# Design review: an antibody Fv against a YCII-related domain-containing protein

The starting design was an antibody Fv modelled against a helical stretch of a YCII-related domain-containing protein, with its light chain reaching the neighboring loops and strands.

Target sequence: MKYFAALAPMKDAQKSKEYRQQHLDFLKEQREAGHVFMYGRFADGAGGLVIYRGESLEAVEALVRQDPYVTSGARHYEVHEWDMQTDYTIQA

Starting design: VH: QVQLVQSGAEVKKPGASVKVSCKASGYTFENYVINWVRQAPGQGLEWMGWIAIGSGDTDYAQKVQGRVTMTADTSTSTAYMDLRSLRSDDTAVYYCARPHSETSNEDEEVWGQGTTVTVSS VL: DIVMTQTPLSLSVTPGQPASISCKSSQSLQVSYGRHFLYWYLQKPGQPPQLLIYEASNRLSGVPDRFSGSGSGTDFTLKISRVEAEDVGIYYCMQNLHEFDTFGQGTKVEIK

Backbone model:
Amino acid sequence: MKYFAALAPMKDAQKSKEYRQQHLDFLKEQREAGHVFMYGRFADGAGGLVIYRGESLEAVEALVRQDPYVTSGARHYEVHEWDMQTDYTIQA
Amino acid sequence: QVQLVQSGAEVKKPGASVKVSCKASGYTFENYVINWVRQAPGQGLEWMGWIAIGSGDTDYAQKVQGRVTMTADTSTSTAYMDLRSLRSDDTAVYYCARPHSETSNEDEEVWGQGTTVTVSS
Amino acid sequence: DIVMTQTPLSLSVTPGQPASISCKSSQSLQVSYGRHFLYWYLQKPGQPPQLLIYEASNRLSGVPDRFSGSGSGTDFTLKISRVEAEDVGIYYCMQNLHEFDTFGQGTKVEIK
């Protein structure tokens, strides 16, 4: 199981408001399917970060392209495989 | 031509409710939020909240949270702002606005003409 | 909430002279790619507000080039290079960085 950081920097503030609920619904579906590990917005308003779980970069990028924030043009996106490290115990 | 046309002036007593309408034309109503902004006599602009038309999603200013409901009817291209438990300091001109979109080519921000709401005891 | 503070609150200007309005935010309005979600509005007497400048420095189509916006981070300025009679009104800065918009207090510009 690999982890991927999907950054979604602000592109259009109006569209980010209009499509927020659809984006949250998409993330809920992906969490229920086991594809999203963590998610949130940056406190400074720069955008959001979603941590995906998947088998390959290609598979995760296909999911990211379905995000309403991406399809609407509300956000930029970039996806990186993330060699995630922590000294804390993470509960499943 | 993009237009927002609001309902007429209202006079209310403290404790009542008011519902202001904002009819949109000239654009795809579902593609833009509607902002609601008010202005008390002699005062500055105060943002009240926005509604995402396509989903019904909303955010409200802390000062009016719990007293305001913003809705929309896509079949009539009309947004509504319902403010309850009115107080004298809710006396203001209430505006609806379709915001500027940074990635759209036809991107005037458009404001309604305003609706005067007077709350008097 | 992000607090927006304008100075001065009132300005009397001789026609043809410059005017400058400052807007300071309680936190940075900068986002990715060097953009700033800071906006300037003019409300002429008896009219709804109208947007003049978006993203700190970009004039909307139809806004005269005597209006210019500048600044970054927390400090922003609107300049009018030559004030004309039609520029009379109240100027507001506004931020929309998060889901909650906030306006400055307003700066009233008058001709003396």

Binder residues are marked heavy or light and numbered sequentially along each chain; unmarked residues belong to the target. The heavy CDRs lay along Lys11 to Gln21. Light CDR-L1 met Met10, Lys11, Ala13 and His76, while acidic residues in CDR-L3 paired with Lys17, Arg20 and Arg41. All complexes were modelled, and every binding outcome is a prediction drawn from them, not a measurement.

## 1. Heavy p.Ser101His / light p.Ser32Tyr

Heavy Ser101 in CDR-H3 hydrogen-bonded to Asp12 and touched Gln14; light Ser32 in CDR-L1 grazed Pro9 and Ala46. Predicted affinity increased, and this variant became the baseline. The histidine lay against Asp12, Gln14 and Lys15 and bonded to Glu18, while the tyrosine covered Leu7, Pro9 and Ala46. Burying that nonpolar patch plausibly helped, though neither edit was isolated.

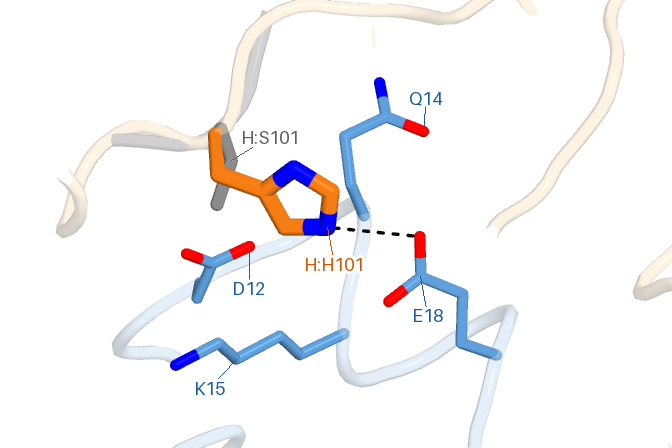
Heavy p.Ser101His, with the old side chain gray, the new one orange, and target Asp12, Gln14, Lys15 and Glu18 blue. These views use one predicted model apiece and draw its polar contacts as dashes; a bond that most other predictions lack is treated as absent in the text.

## 2. Heavy p.Gly54Ser / heavy p.His101Ser

Heavy Gly54 in CDR-H2 had no stable contact, and heavy His101 reached from Asp12 to Glu18. The modelled interface improved, so both edits were kept. Heavy Ser54 hydrogen-bonded to Glu18 and Gln22, and heavy Ser101 regained its Asp12 bond. A small hydroxyl apparently suited this polar helix face, and the histidine was dispensable.

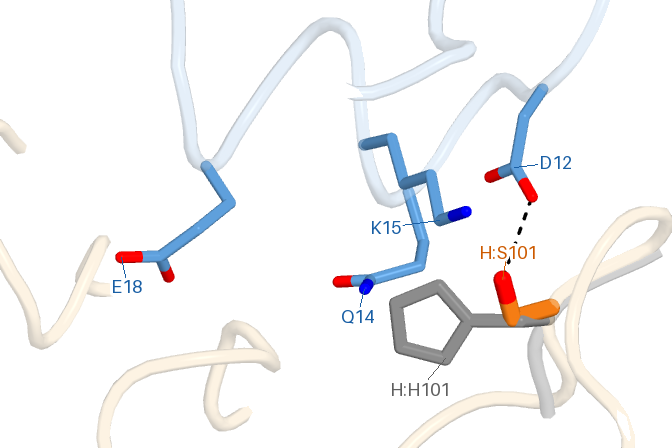
Heavy p.His101Ser beside target Asp12, Gln14, Lys15 and Glu18.

## 3. Heavy p.Tyr32Lys / light p.Tyr33Thr / light p.Phe37Gln

Heavy Tyr32 rested on Gln14, and light Phe37 on Met10 and Ala13. Light Tyr33 covered Pro9 and His76 and bonded to Glu78. Predicted affinity decreased sharply, and the baseline stood. All three replacements only skimmed the target, and CDR-H1 lost backbone bonds to Gln14. Removing so much aromatic surface probably loosened both chains.

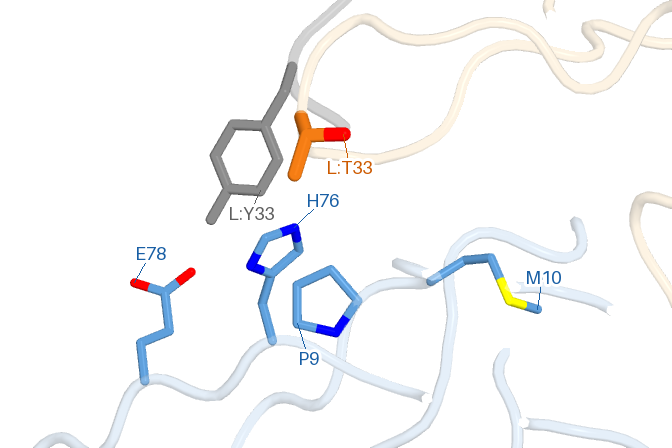
Light p.Tyr33Thr beside target Pro9, Met10, His76 and Glu78.

## 4. Light p.Tyr32Leu / light p.His98Ser

Light Tyr32 covered Leu7, Pro9 and Ala46; light His98 in CDR-L3 bonded to the Asp44 backbone. The pair was predicted to be tolerated, leaving the baseline unchanged. Leucine retained only Pro9, and serine let go of Asp44, suggesting that the lost contacts were not essential.

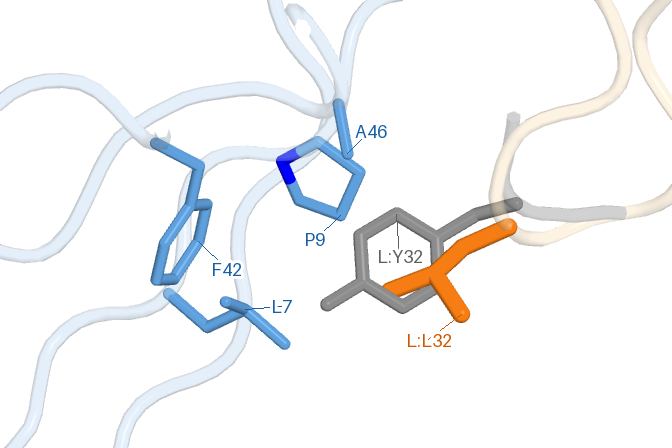
Light p.Tyr32Leu near target Leu7, Pro9, Phe42 and Ala46.

## 5. Light p.Tyr32Trp / light p.Tyr33Asn

These adjacent tyrosines spanned the nonpolar patch, His76 and Glu78. Replacing them was predicted to impair binding, and neither edit was kept. Tryptophan held the patch and added Phe42, but asparagine made only glancing contact and lost the Glu78 bond. The missing light Tyr33 ring was the likelier cause.

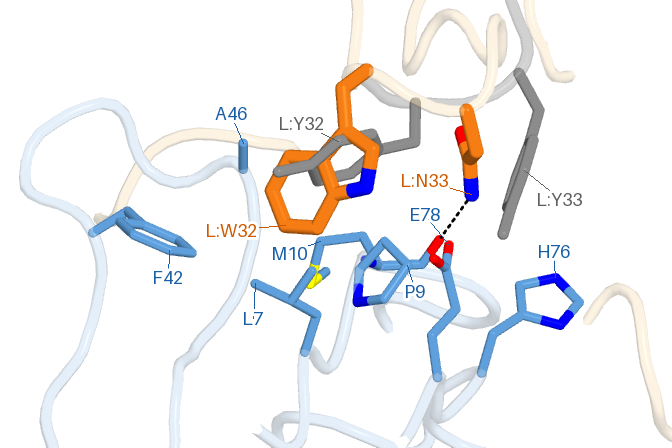
Light p.Tyr32Trp / light p.Tyr33Asn with target Leu7, Pro9, Phe42, His76 and Glu78.

## 6. Heavy p.Glu30Tyr / light p.Tyr32Trp

Heavy Glu30 brushed Glu18 and Tyr19, while light Tyr32 occupied the nonpolar patch. Predicted affinity held roughly steady, and the baseline stayed. Heavy Tyr30 remained peripheral, and tryptophan lay on Leu7, Pro9 and Phe42. Its acceptance here further implicated the asparagine in step 5.

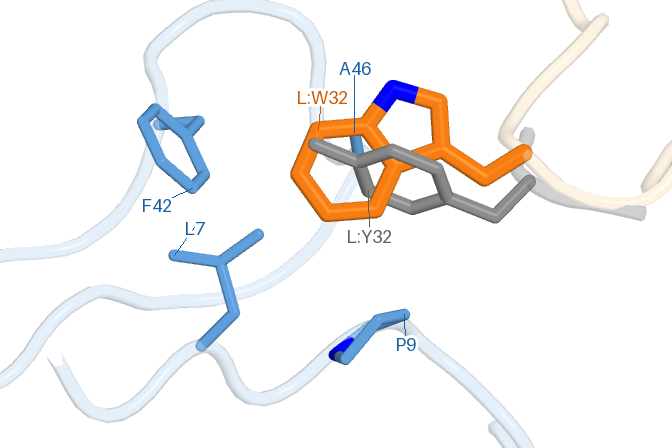
Light p.Tyr32Trp near target Leu7, Pro9, Phe42 and Ala46.

## 7. Light p.Val31Gln / light p.Tyr32Phe

Light Val31 grazed Gly45 and Ala46, next to light Tyr32 on its patch. The modelled interface was comparable, so the baseline was retained. Glutamine bonded to the Ala46 backbone without evident benefit. Phenylalanine preserved the tyrosine's contacts, implying that the hydroxyl mattered little.

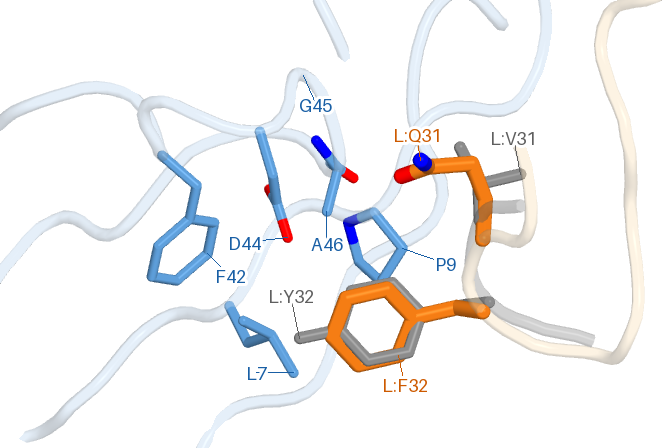
Light p.Val31Gln / light p.Tyr32Phe with target Leu7, Pro9, Gly45 and Ala46.

## 8. Heavy p.Trp50Val / heavy p.Ser104Gly / light p.Glu99Asp

Heavy Trp50 lay against Lys17 and Arg20, and heavy Ser104 had no lasting contact. Light Glu99 touched Lys17 and paired with Arg20. The combination was predicted to be damaging and was dropped. Aspartate formed salt bridges with Arg20 and Arg41, and glycine stayed clear, but valine scarcely reached Lys17. CDR-H2 also lost contacts with Arg20 and Gln21. The broad indole had probably supported the long basic side chains.

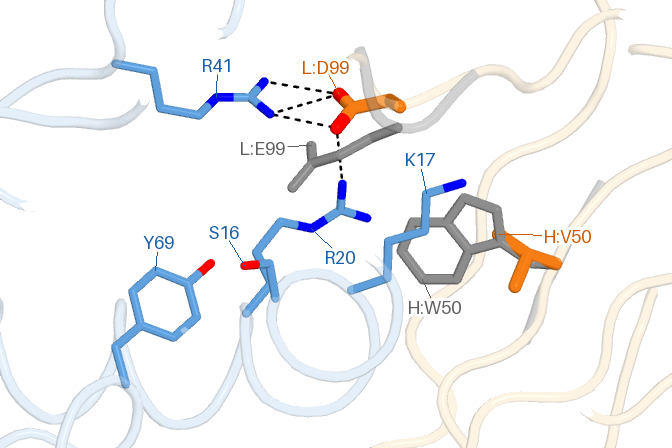
Heavy p.Trp50Val / light p.Glu99Asp near target Lys17, Arg20 and Arg41.

## 9. Heavy p.Ser54Asn / light p.Tyr32Val / light p.Asp101Glu

Heavy Ser54 bonded to Glu18 and Gln22, light Tyr32 covered its patch, and light Asp101 paired with Lys17. The modelled interface deteriorated, leaving the baseline in place. Asparagine and glutamate kept those partners, valine held only Pro9, and CDR-H1 lost contacts with Gln14 and Tyr19. Leucine had shed the same patch contacts in step 4, so that loss alone did not explain the result.

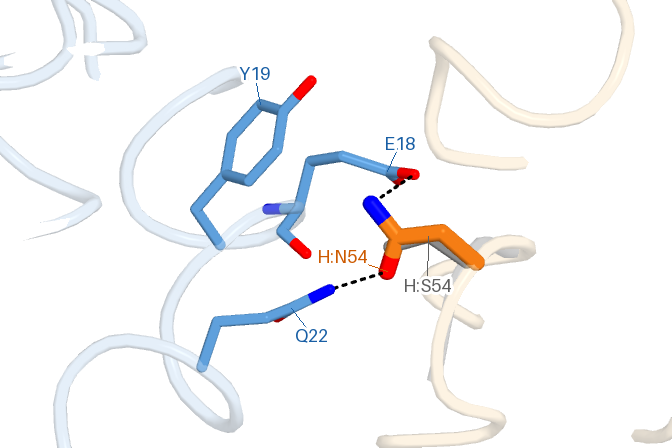
Heavy p.Ser54Asn beside target Glu18, Tyr19 and Gln22.

## 10. Heavy p.Ser54Gly / heavy p.Thr103Asp / light p.Tyr33Gly

Heavy Ser54 bonded to Glu18 and Gln22, heavy Thr103 to Asp12 and Lys15, and light Tyr33 to Glu78. Predicted affinity decreased, and nothing was carried forward. Heavy Gly54 kept only its backbone bond, and light Gly33 lost contact. Aspartate paired with Lys11 but sat near Asp12. Lost side-chain contacts and charge repulsion could both have contributed.

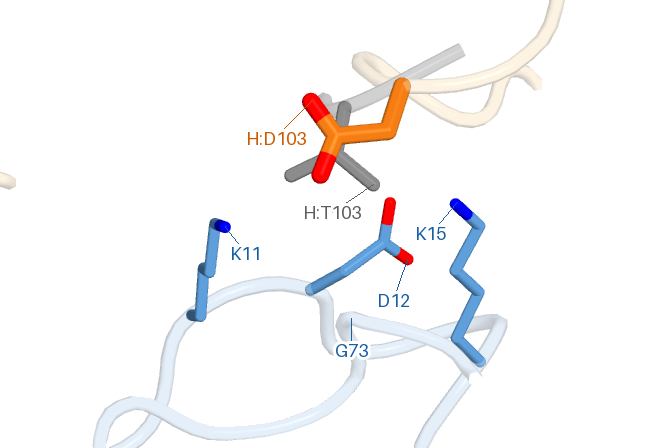
Heavy p.Thr103Asp beside target Lys11, Asp12 and Lys15.

## 11. Heavy p.Asn31Glu / heavy p.His100Leu / light p.Asp101Glu

Heavy Asn31 bonded to Tyr19 and, through its backbone, Gln14. Heavy His100 grazed Gln14, and light Asp101 paired with Lys17. The set was predicted to be advantageous and became the baseline. Heavy Glu31 kept only the backbone bond, and leucine remained marginal. Light Glu101 held its salt bridge, while light Asn96 gained a bond to Lys17 and light Glu99 settled against Arg20 and Arg41. The longer acid may have seated CDR-L3 better, but it also appeared in step 9 and could not take sole credit.

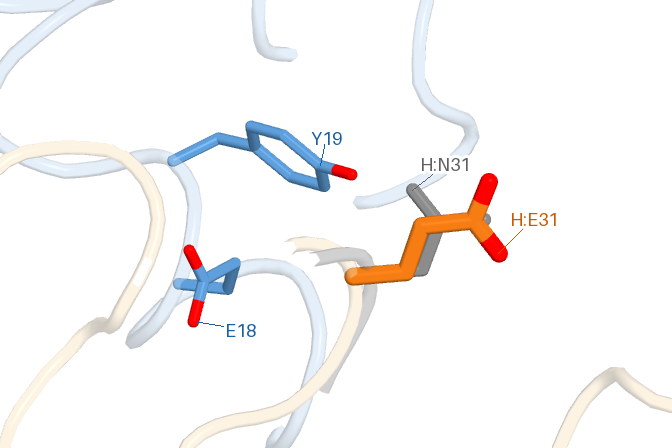
Heavy p.Asn31Glu near target Glu18 and Tyr19.

## 12. Light p.Val31Trp / light p.His98Tyr

Light Val31 rested on Ala46, and light His98 on Asp44. These edits were predicted to impair binding and were discarded. Tryptophan spread across Pro9, Met10, Ala46 and Gly47, and tyrosine bonded to the Asp44 and Gly45 backbones. However, light Tyr32 left Ala46 and light Glu99 lost packing against Arg41, suggesting that the added bulk displaced its neighbors.

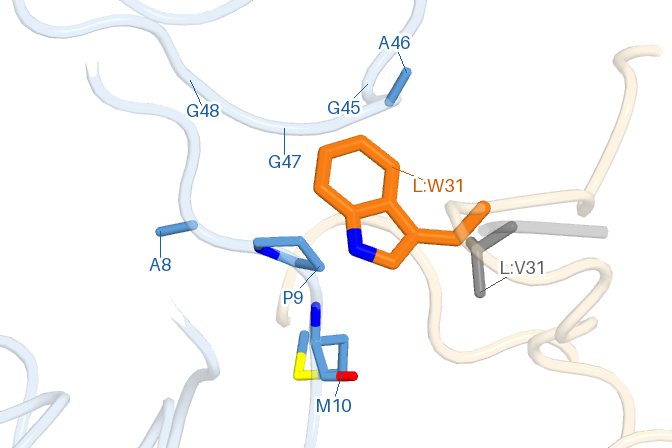
Light p.Val31Trp near target Pro9, Met10, Ala46 and Gly47.

## 13. Heavy p.Ser54Asp / heavy p.Asp59Leu / light p.Tyr32Lys

Heavy Ser54 engaged Glu18 and Gln22, heavy Asp59 paired with Arg20, and light Tyr32 covered its patch. Predicted affinity decreased, so the baseline remained. Aspartate lost the side-chain bond to Glu18, leucine forfeited the salt bridge, and lysine traded Leu7 and Ala46 for pairing with Glu78. Placing an acid beside Glu18 and removing one from Arg20 were both plausible costs.

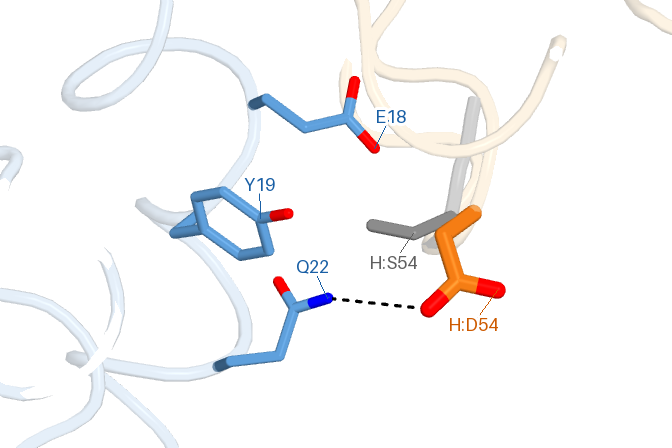
Heavy p.Ser54Asp beside target Glu18, Tyr19 and Gln22.

## 14. Heavy p.Glu31Gln / heavy p.Tyr32Asn

Both original CDR-H1 residues engaged Gln14, by backbone bonding and packing respectively. The modelled interface deteriorated, and the edits were dropped. Neither replacement held Gln14, and heavy Val33 lost its backbone bond there too. As in step 3, losing the ring may have unseated the loop.

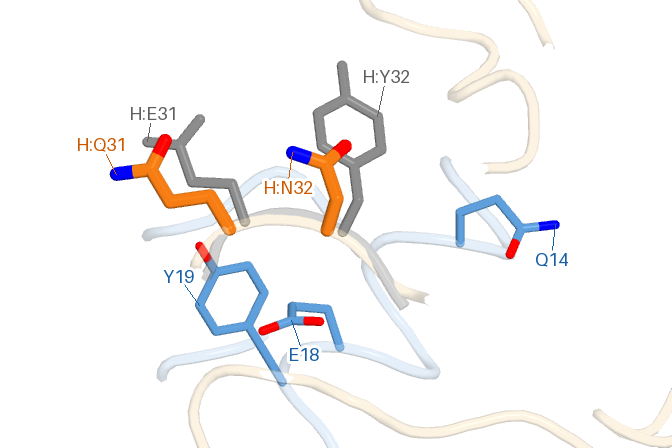
Heavy p.Glu31Gln / heavy p.Tyr32Asn with target Gln14, Glu18 and Tyr19.

## 15. Heavy p.Ser101Gly / light p.Tyr33Leu / light p.Glu99Met

Heavy Ser101 bonded to Asp12, light Tyr33 covered Pro9 and His76, and light Glu99 bridged Arg20 and Arg41. The combination was predicted to be severely damaging and was not kept. Glycine and leucine made only faint contact, and CDR-H1 lost its hold on Gln14. Methionine lay along Ser16, Lys17 and Arg20 but could not offset their positive charge, which probably compounded the other losses.

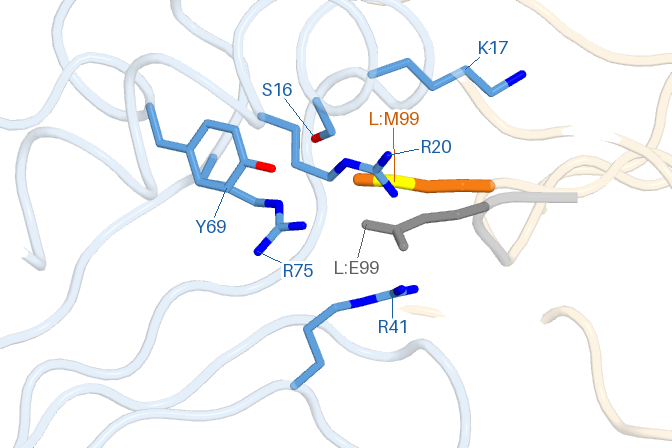
Light p.Glu99Met near target Ser16, Lys17, Arg20 and Arg41.

## The final design and the target's preferences

The best design came from step 11, with predicted binding far better than at the start. It carried heavy p.Asn31Glu / heavy p.Gly54Ser / heavy p.His100Leu / light p.Ser32Tyr / light p.Asp101Glu.

Final design: VH: QVQLVQSGAEVKKPGASVKVSCKASGYTFEEYVINWVRQAPGQGLEWMGWIAISSGDTDYAQKVQGRVTMTADTSTSTAYMDLRSLRSDDTAVYYCARPLSETSNEDEEVWGQGTTVTVSS VL: DIVMTQTPLSLSVTPGQPASISCKSSQSLQVYYGRHFLYWYLQKPGQPPQLLIYEASNRLSGVPDRFSGSGSGTDFTLKISRVEAEDVGIYYCMQNLHEFETFGQGTKVEIK

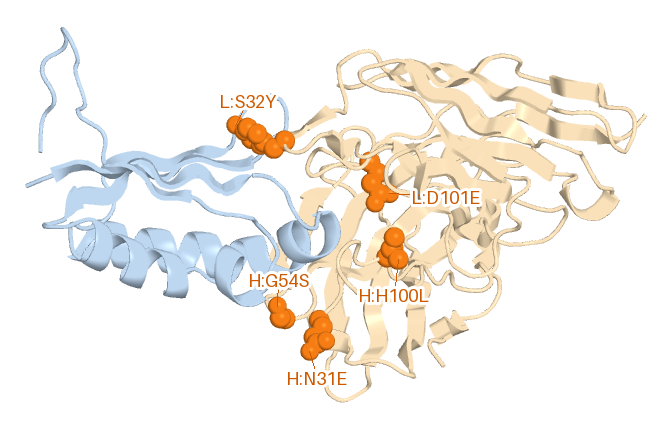
The final complex, with the target pale blue, the binder pale orange, and side chains differing from the start as orange spheres.

Because edits came in groups, individual preferences remained inferences. Along the helix, the predictions favored aromatic rings at heavy 32 against Gln14 and heavy 50 against Lys17 and Arg20. They favored small hydroxyl side chains at heavy 54, facing Glu18 and Gln22, and at heavy 101 and 103, facing Asp12. Acids at heavy 59, light 99 and light 101 complemented the basic cluster of Lys17, Arg20 and Arg41.

Around Pro9, the predictions favored tyrosine at light 33 and an aromatic residue or leucine at light 32, with light Phe37 retained over Met10 and Ala13. They disfavored combinations that stripped the rings from heavy 32, heavy 50 or light 33, removed acids facing Arg20, added acids beside Asp12 or Glu18, or put bulky rings at light 31 and 98 together.